# A nanobody against the ribonuclease P protein

How can a binder grip a surface where greasy side chains lie among lysines and arginines? It must cover the nonpolar groups without crowding like charges together or stranding polar atoms away from water. The ribonuclease P protein component from Gammaproteobacteria poses this problem, and the binder here is a 125-residue nanobody. All structures and binding outcomes come from computation, not experiment.

Target sequence: MNRESRQKDDAKDGDGKPSRSFPRARRLLRTRDYARVFKNPRRSSDRYFTVLARTRTSFLPDGPNAPRLGLAIAKKQLRRAVDRNRVKRLVREYFRSEVLPIDHSPQDYVVMARSAVREASNTQLRTSLAEHFERLRRRSPSDTQGPVA

Starting nanobody: QVQLQESGGGLVQPGGSLRLSCAASGFTSDILRMGWFRQAPGKEREFVAASTLIFGITNYADSVKGRFTISTDNAKNTVYLQMNSLNSGDTAVYYCAAMLLFSPSKTTKGTYDYWGQGTQVTVSS

Backbone model:
């Protein structure tokens, strides 16, 4: 069964052109938002991406009950700005079109890219993102720290 | 051989300072995040501080905020913990931990993939 709806919003690029389908409320804008995700995330990774997720525990009635996206693309992985901007646009477009329409949970996501994305087709990257977001949406992993090694 | 090696522990008087180091060696994948945990006798291991190596994004436990400072040296895969204004509540074994950018296994069992052996910090009057 296909659990992701085929409903798509007309998402717009949020970098240089504001969009109603990807407003600031759907972005991780502050360092503290990133820090909260990095503290104890659920993680999915492959050769192209690492995607972190963390559920917001403060579920206030006046806040949006929707996922948010942050991007952390290191220059060490992608030296050229054109390569970083391509990946940022692709991830934002994927999030707007494939995640926001069907996911109404209070999840914060951070997407990081590896250098292999430079040589990958858009189809390969979208397939990778689909697997990561599906895995992270379905799972409720334990937050228990491992024992001392 | 993958290793996390802590150093800088010891005995210190209340109000004193120590600087812990953790050097990562033998890693074939990039390290995303390194951090410190501690365990006092008879207590559960607790989070102290952590930082991403590239992005400089830090977290501190409330009990150490303002007294401890985490810093990193990306070139050496090393994390430091500057501990100031130490009190007896800080006495514990301090463990270094590392989270890889690329998980070594599809099975995600915890947040951190590797752990050090620990270094003792003792604050006594």
């Amino acid at each position: 069964m296909n659990r992701e709806s085929r409903q798509k919003d007309d998402a717009k690029d949020g970098d240089g052109k504001p969009s109603r389908s990807f407003p600031r409320a759907r972005r991780l804008l502050r360092t503290r938002d990133y820090a909260r995700v990095f503290k104890n995330p659920r993680r999915s990774s492959d050769r192209y991406f690492t995607v972190l997720a963390r559920t917001r525990t403060s579920f206030l009635p006046d806040g949006p009950n929707a996922p948010r996206l942050g991007l952390a693309i290191a220059k060490k992985q992608l030296r050229r700005a054109v390569d970083r901007n391509r990946v940022k646009r692709l991830v934002r477009e994927y999030f707007r079109s494939e995640v926001l329409p069907i996911d109404h949970s209070p999840q914060d996501y951070v997407v990081m890219a590896r250098s292999a994305v430079r040589e990958a087709s858009n189809t390969q990257l979208r397939t990778s993102l689909a697997e990561h977001f599906e895995r992270l949406r379905r799972r409720s992993p334990s937050d228990t720290q491992g024992p001392v090694a | 051989q993958v290793q996390l090696q802590e150093s800088g522990g010891g005995l210190v008087q209340p109000g004193g300072s120590l600087r812990l180091s953790c050097a990562a060696s033998g890693f074939t994948s990039d390290i995303l995040r390194m951090g410190w945990f501690r365990q006092a006798p008879g207590k559960e291991r607790e989070f102290v501080a952590a930082s991403t190596l590239i992005f400089g994004i830090t977290n501190y436990a409330d009990s150490v905020k303002g007294r401890f400072t985490i810093s990193t040296d990306n070139a050496k895969n090393t994390v430091y913990l500057q501990m100031n204004s130490l009190n007896s509540g800080d006495t514990a074994v301090y463990y270094c931990a590392a989270m890889l950018l690329f998980s070594p296994s599809k099975t995600t069992k915890g947040t951190y993939d590797y752990w050090g052996q620990g270094t003792q910090v003792t604050v006594s009057s």

Residues are numbered sequentially along each chain, without an antibody numbering scheme. Every change is made in the binder, and each design is built on and compared with the incumbent, the best design so far.

## CDR2 and the target helix

Binder Ile57 rests against Tyr34, Ala35 and Phe38 of a target helix. Is it true that changing isoleucine 57 to valine weakens predicted binding? Yes, by a large margin, and the incumbent stays. The complex can no longer be modelled with confidence. Valine is only one carbon smaller, so this patch may need isoleucine's full reach.

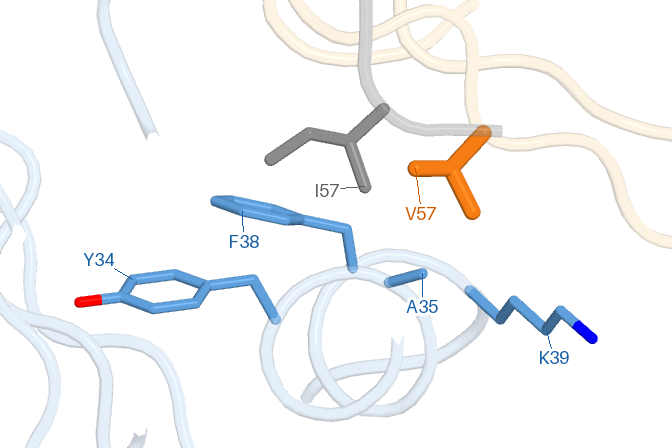
Isoleucine 57 to valine near target Tyr34, Ala35, Phe38 and Lys39, with the old side chain gray, the new one orange and target residues blue. Throughout, dashed lines are the polar contacts of just the one model drawn; the text goes by what most predictions agree on, which may be fewer bonds.

Binder Thr52 also touches target Phe38. What happens when threonine 52 changes to tyrosine? Predicted affinity falls steeply, so threonine is kept. No reliable binding arrangement emerges, perhaps because a large ring cannot fit where a small side chain meets Phe38.

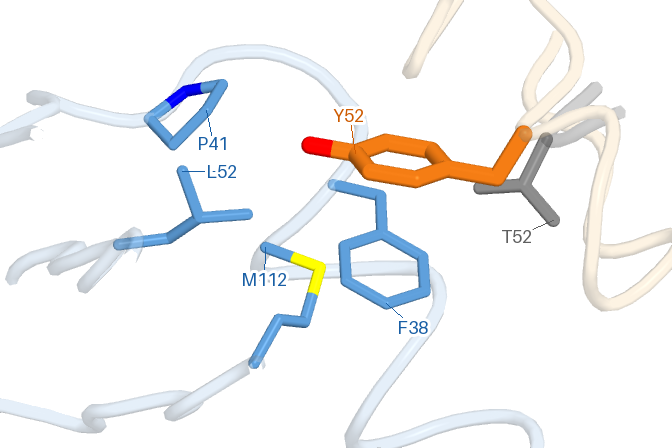
Threonine 52 to tyrosine, with target Phe38, Pro41, Leu52 and Met112.

## CDR3 and the target strands

Binder Ser29, in CDR1, has no steady contact, while Phe102 lies against target Ser45, Asp46 and Arg114. What does changing serine 29 to aspartate and phenylalanine 102 to tyrosine do to predicted affinity? It raises it, and this design becomes the incumbent. Asp29 grazes target Lys76, Tyr102 covers target Ser45 and Arg114, and binder Thr111 loses a hydrogen bond to target Asn40. An acid plausibly suits the basic surroundings and a hydroxyl the polar patch, but neither change can be credited alone.

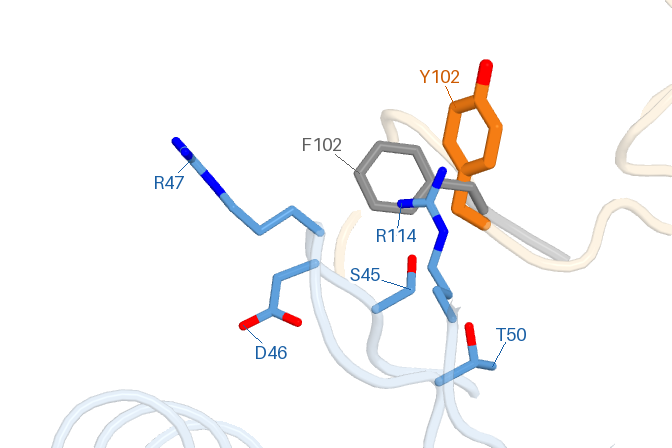
Phenylalanine 102 to tyrosine, with target Ser45, Asp46, Arg47, Thr50 and Arg114.

Binder Leu101 contacts target Met112 and makes a backbone hydrogen bond to target Thr50, while binder Thr107 only brushes target Arg43. How would you rate changing both leucine 101 and threonine 107 to tyrosine? The pair is predicted to be very harmful and is dropped. The binder's placement becomes uncertain. Crowding at the closely engaged position 101 is a reasonable guess, though either ring could be responsible.

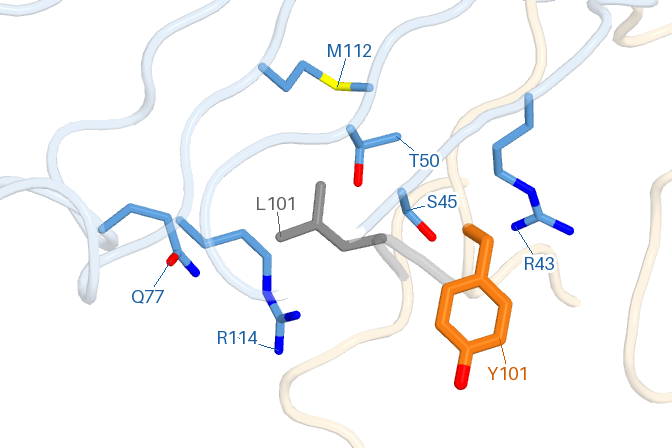
Leucine 101 to tyrosine, laid onto the earlier design's pose, with target Arg43, Ser45, Thr50, Gln77, Met112 and Arg114.

Binder Thr108 skims target Arg42 and Arg43. How does a design changing threonine 108 to isoleucine compare with the incumbent? It matches it closely in predicted affinity, and the incumbent stays. Ile108 just reaches Arg43, and binder Thr111 regains its hydrogen bond to target Asn40. Position 108 probably lies too far out for extra nonpolar surface to help.

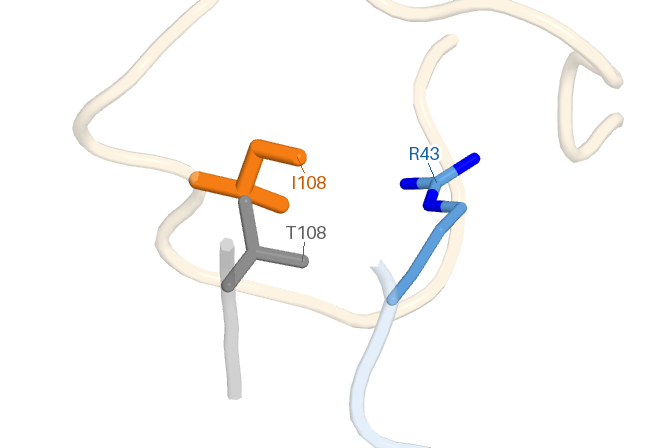
Threonine 108 to isoleucine beside target Arg43, with the old binder laid onto the new pose.

## The target loops and Phe38

Binder Phe55 covers target Ala72, Ile73 and Ala74, and binder Lys106 is in marginal contact with target Arg135. Would a colleague be right to expect weaker binding from changing phenylalanine 55 to glutamine and lysine 106 to histidine? Yes, predicted binding is much weaker, and both changes are discarded. Gln55 keeps only a faint contact with Ala72, and His106 grazes target Ser45. Uncovering the nonpolar patch is the likelier cause, although the changes are not tested separately.

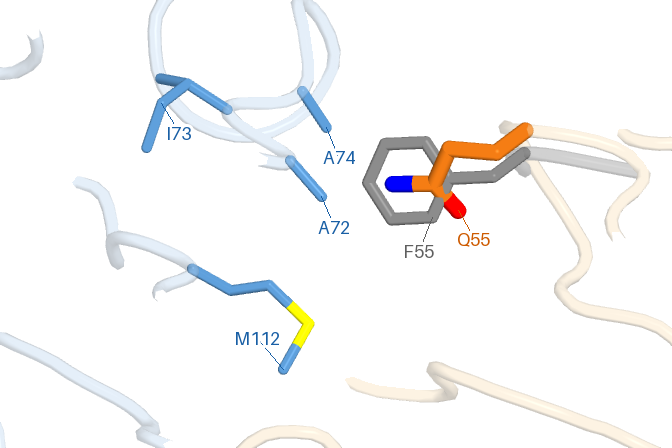
Phenylalanine 55 to glutamine, with target Ala72, Ile73, Ala74 and Met112.

Binder Ile54 meets target Ala74 and Lys76. Binder Thr111 lies against target Asn40 and Pro41 and makes a backbone hydrogen bond to target Arg43. What follows from changing isoleucine 54 to tryptophan and threonine 111 to valine? Computed affinity rises, and both changes are carried forward. Trp54 keeps the old contacts and adds target Gln77, while Val111 stays against Asn40 and Pro41 without the hydrogen bond. Binder Asp29 gains a backbone hydrogen bond to Lys76. A broad ring may suit lysine's long chain, and valine the nonpolar proline, but their shares of the gain are unknown.

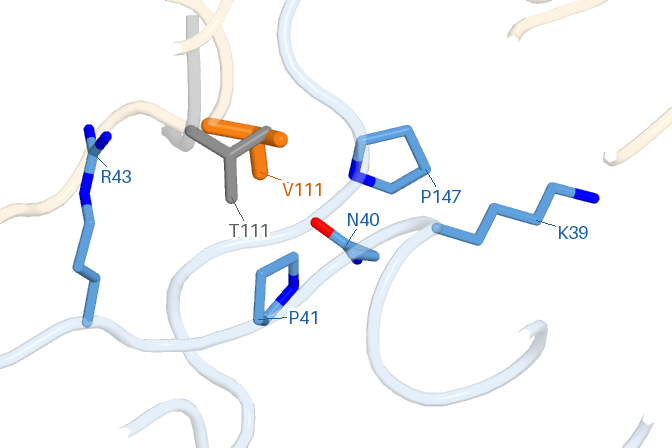
Threonine 111 to valine, with target Lys39, Asn40, Pro41, Arg43 and Pro147.

Binder Arg33 leans on target Phe38 and hydrogen-bonds to its backbone. What does changing arginine 33 to isoleucine do to affinity? It raises it in the prediction, giving a new incumbent. Ile33 keeps the contact with Phe38 and gives up the hydrogen bond. Removing a long, positive side chain from the face of a basic target may be worth more than that bond.

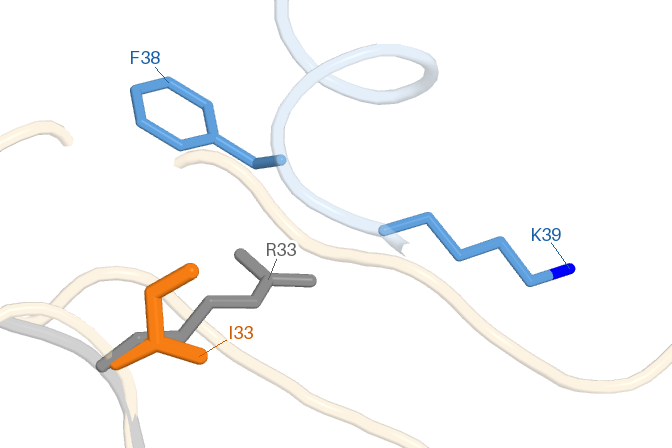
Arginine 33 to isoleucine, with target Phe38 and Lys39.

## The rim and the helix face

In this incumbent, binder Thr108 has no consistent target partner. How would you rate changing threonine 108 to glycine? It is most likely neutral for predicted binding, and threonine stays. Gly108 makes only a glancing contact with target Arg43. Since both a larger side chain and none at all are tolerated, this position appears to contribute little.

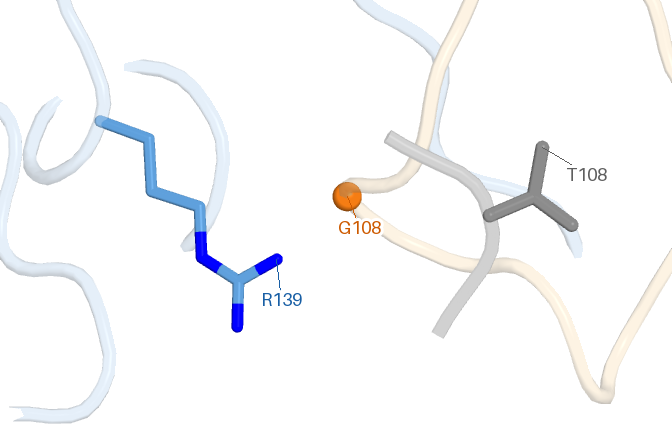
Threonine 108 to glycine, with target Arg139 drawn and the old binder laid onto the new pose.

Binder Trp54 now rests on target Lys76, and Ile57 still covers target Tyr34, Ala35 and Phe38. How does a design changing tryptophan 54 to lysine and isoleucine 57 to aspartate compare? It falls far short of the incumbent in predicted affinity and is set aside. No dependable model of the complex results. Lysine would face a like charge and aspartate a nonpolar patch, so either could do the damage.

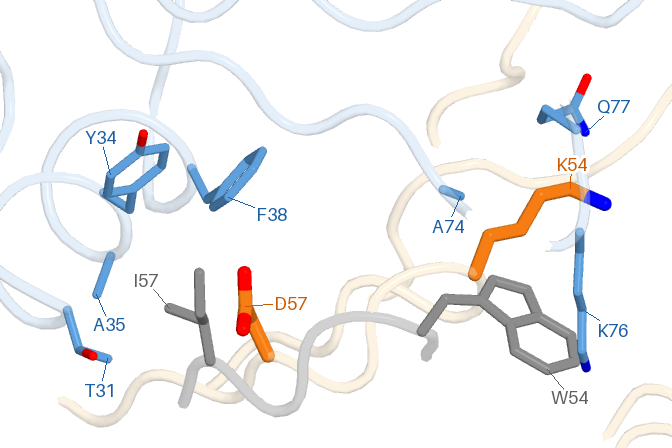
Isoleucine 57 to aspartate and tryptophan 54 to lysine, with target Thr31, Tyr34, Ala35, Phe38, Ala74, Lys76 and Gln77.

Binder Asn59 hydrogen-bonds to the backbone of target Ala35 and touches both Ala35 and Lys39. Is it true that changing asparagine 59 to threonine weakens predicted binding? Yes, greatly, so asparagine remains. Thr59 retains only the Lys39 contact, and binder Val111 loses touch with target Asn40. The shorter, branched side chain probably cannot reach the helix backbone as the amide does.

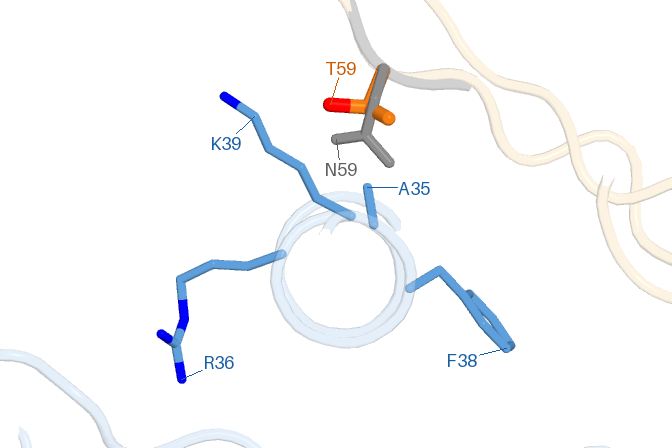
Asparagine 59 to threonine, with target Ala35, Arg36, Phe38 and Lys39.

Binder Ile33 sits against target Phe38. What happens when isoleucine 33 changes to glutamine? Predicted affinity holds steady, and the incumbent keeps its place. Gln33 hydrogen-bonds to the Phe38 backbone, and binder Phe37 picks up a contact with target Val148. With polar and nonpolar residues doing about equally well, the earlier gain here probably comes from losing arginine's charge or bulk.

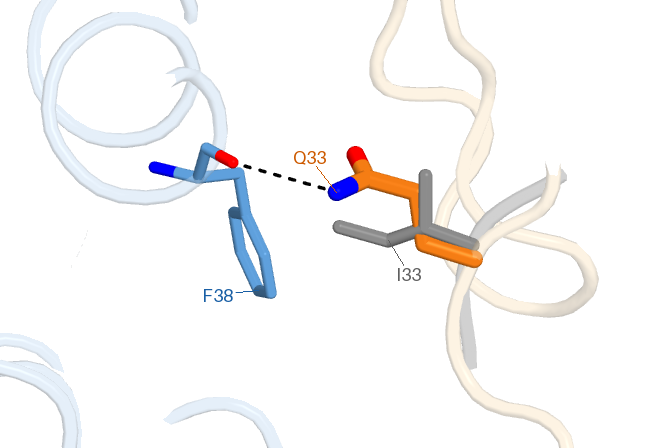
Isoleucine 33 to glutamine beside target Phe38.

## Around target Arg43 and Lys76

Binder Leu100 makes a backbone hydrogen bond to target Arg43. What does changing leucine 100 to aspartate do to predicted affinity? It reduces it sharply, and leucine is retained. Asp100 keeps the same hydrogen bond and forms no salt bridge, so the contacts do not explain the loss. Leucine may help hold CDR3 in shape.

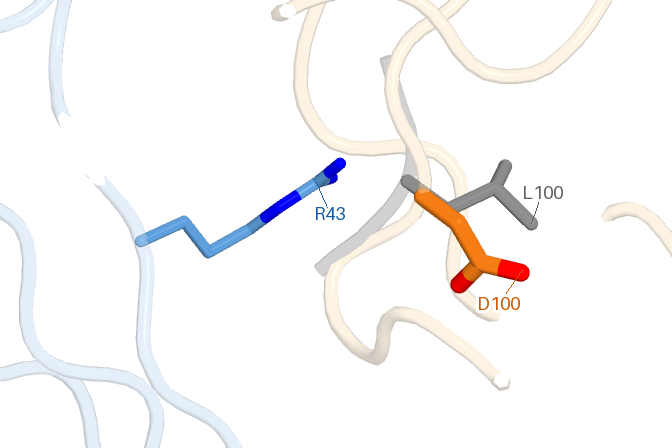
Leucine 100 to aspartate beside target Arg43.

Binder Trp54 contacts target Lys76, and Val111 contacts target Asn40 and Pro41. How would you rate changing tryptophan 54 to leucine and valine 111 to proline? The pair is predicted to be roughly neutral and is not adopted. Leu54 settles on target Ala74, while Pro111 touches Pro41 and makes a backbone hydrogen bond to target Arg43. Binder Asp29 loses its bond to Lys76, and binder Met99 its contact with Arg43. Both positions may accept several nonpolar shapes, or a gain at one may offset a loss at the other.

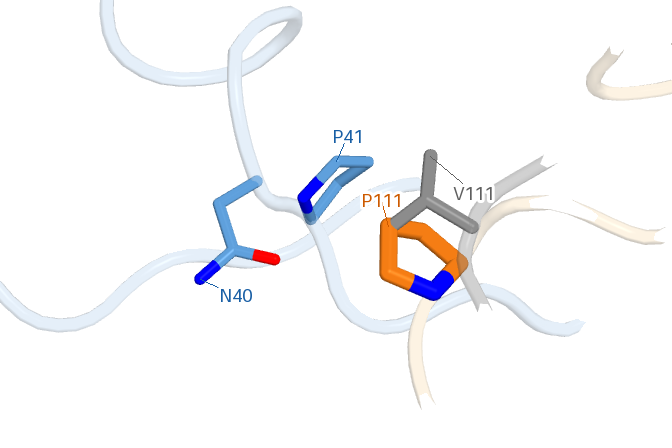
Valine 111 to proline, with target Asn40 and Pro41.

Binder Trp54 lies along target Lys76, while Asn59 bonds to the backbone of target Ala35 and touches target Lys39. How does a design changing tryptophan 54 to arginine and asparagine 59 to glutamine compare with the incumbent? Its predicted affinity is far lower, and the incumbent stands. Gln59 preserves asparagine's contacts, whereas Arg54 touches target Ala74 and Lys76, bringing positive charges together. Binder Asp30 gains a salt bridge to Lys76 and a hydrogen bond to target Gln77, but Asp29 loses its bond to Lys76 and binder Leu101 no longer presses against target Thr50. Repulsion at position 54 is a plausible cause, though the longer glutamine cannot be cleared.

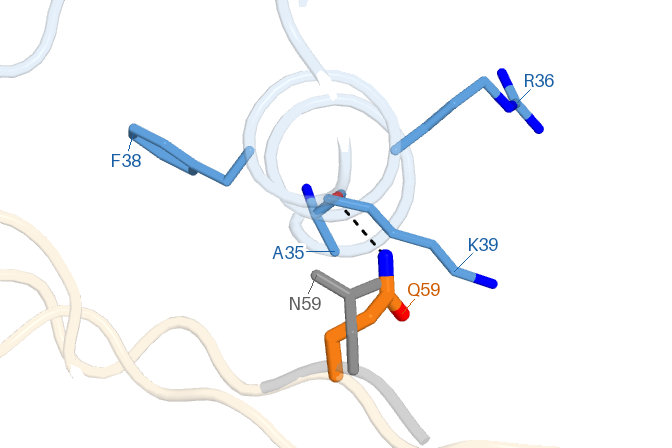
Asparagine 59 to glutamine, with target Ala35, Arg36, Phe38 and Lys39.

## The whole interface

The best design overall carries five changes: serine 29 to aspartate, arginine 33 to isoleucine, isoleucine 54 to tryptophan, phenylalanine 102 to tyrosine and threonine 111 to valine. It is predicted to bind far better than the starting nanobody, and its interface is modelled with confidence.

Final nanobody: QVQLQESGGGLVQPGGSLRLSCAASGFTDDILIMGWFRQAPGKEREFVAASTLWFGITNYADSVKGRFTISTDNAKNTVYLQMNSLNSGDTAVYYCAAMLLYSPSKTTKGVYDYWGQGTQVTVSS

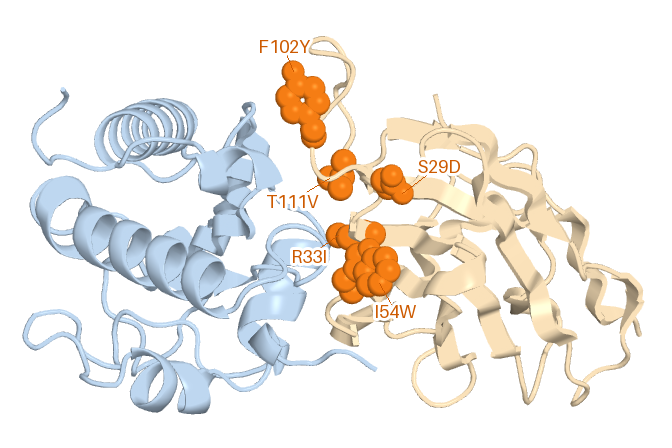
The final complex, with the target pale blue, the binder pale orange and the side chains that differ from the start as orange spheres.

At the target helix, the predictions favor a close fit: binder Ile57 over Tyr34, Ala35 and Phe38, a small Thr52 beside Phe38, and Asn59 reaching the Ala35 backbone. Binder position 33 does better uncharged, as isoleucine or glutamine. Around target Ala72 to Lys76, they favor Phe55 and a nonpolar residue at 54, on evidence from paired changes.

Along the target strands, the favored CDR3 keeps Leu100 and Leu101 with their backbone hydrogen bonds, a ring at 102 against target Ser45 and Arg114, and a compact nonpolar residue at 111 against target Pro41. Binder position 108 tolerates variety. Acidic residues border the site, with binder Asp29 beside target Lys76 and the unaltered Asp30 and Asp113 forming salt bridges to target Arg114 and Arg43.

The predictions argue against shortening the side chains at 57 or 59, placing a large ring at 52 and, less certainly, placing one at 101 or a positive charge at 54. Nor do they reward negative charge everywhere on this basic target: aspartate fares badly at 100 even with target Arg43 next door.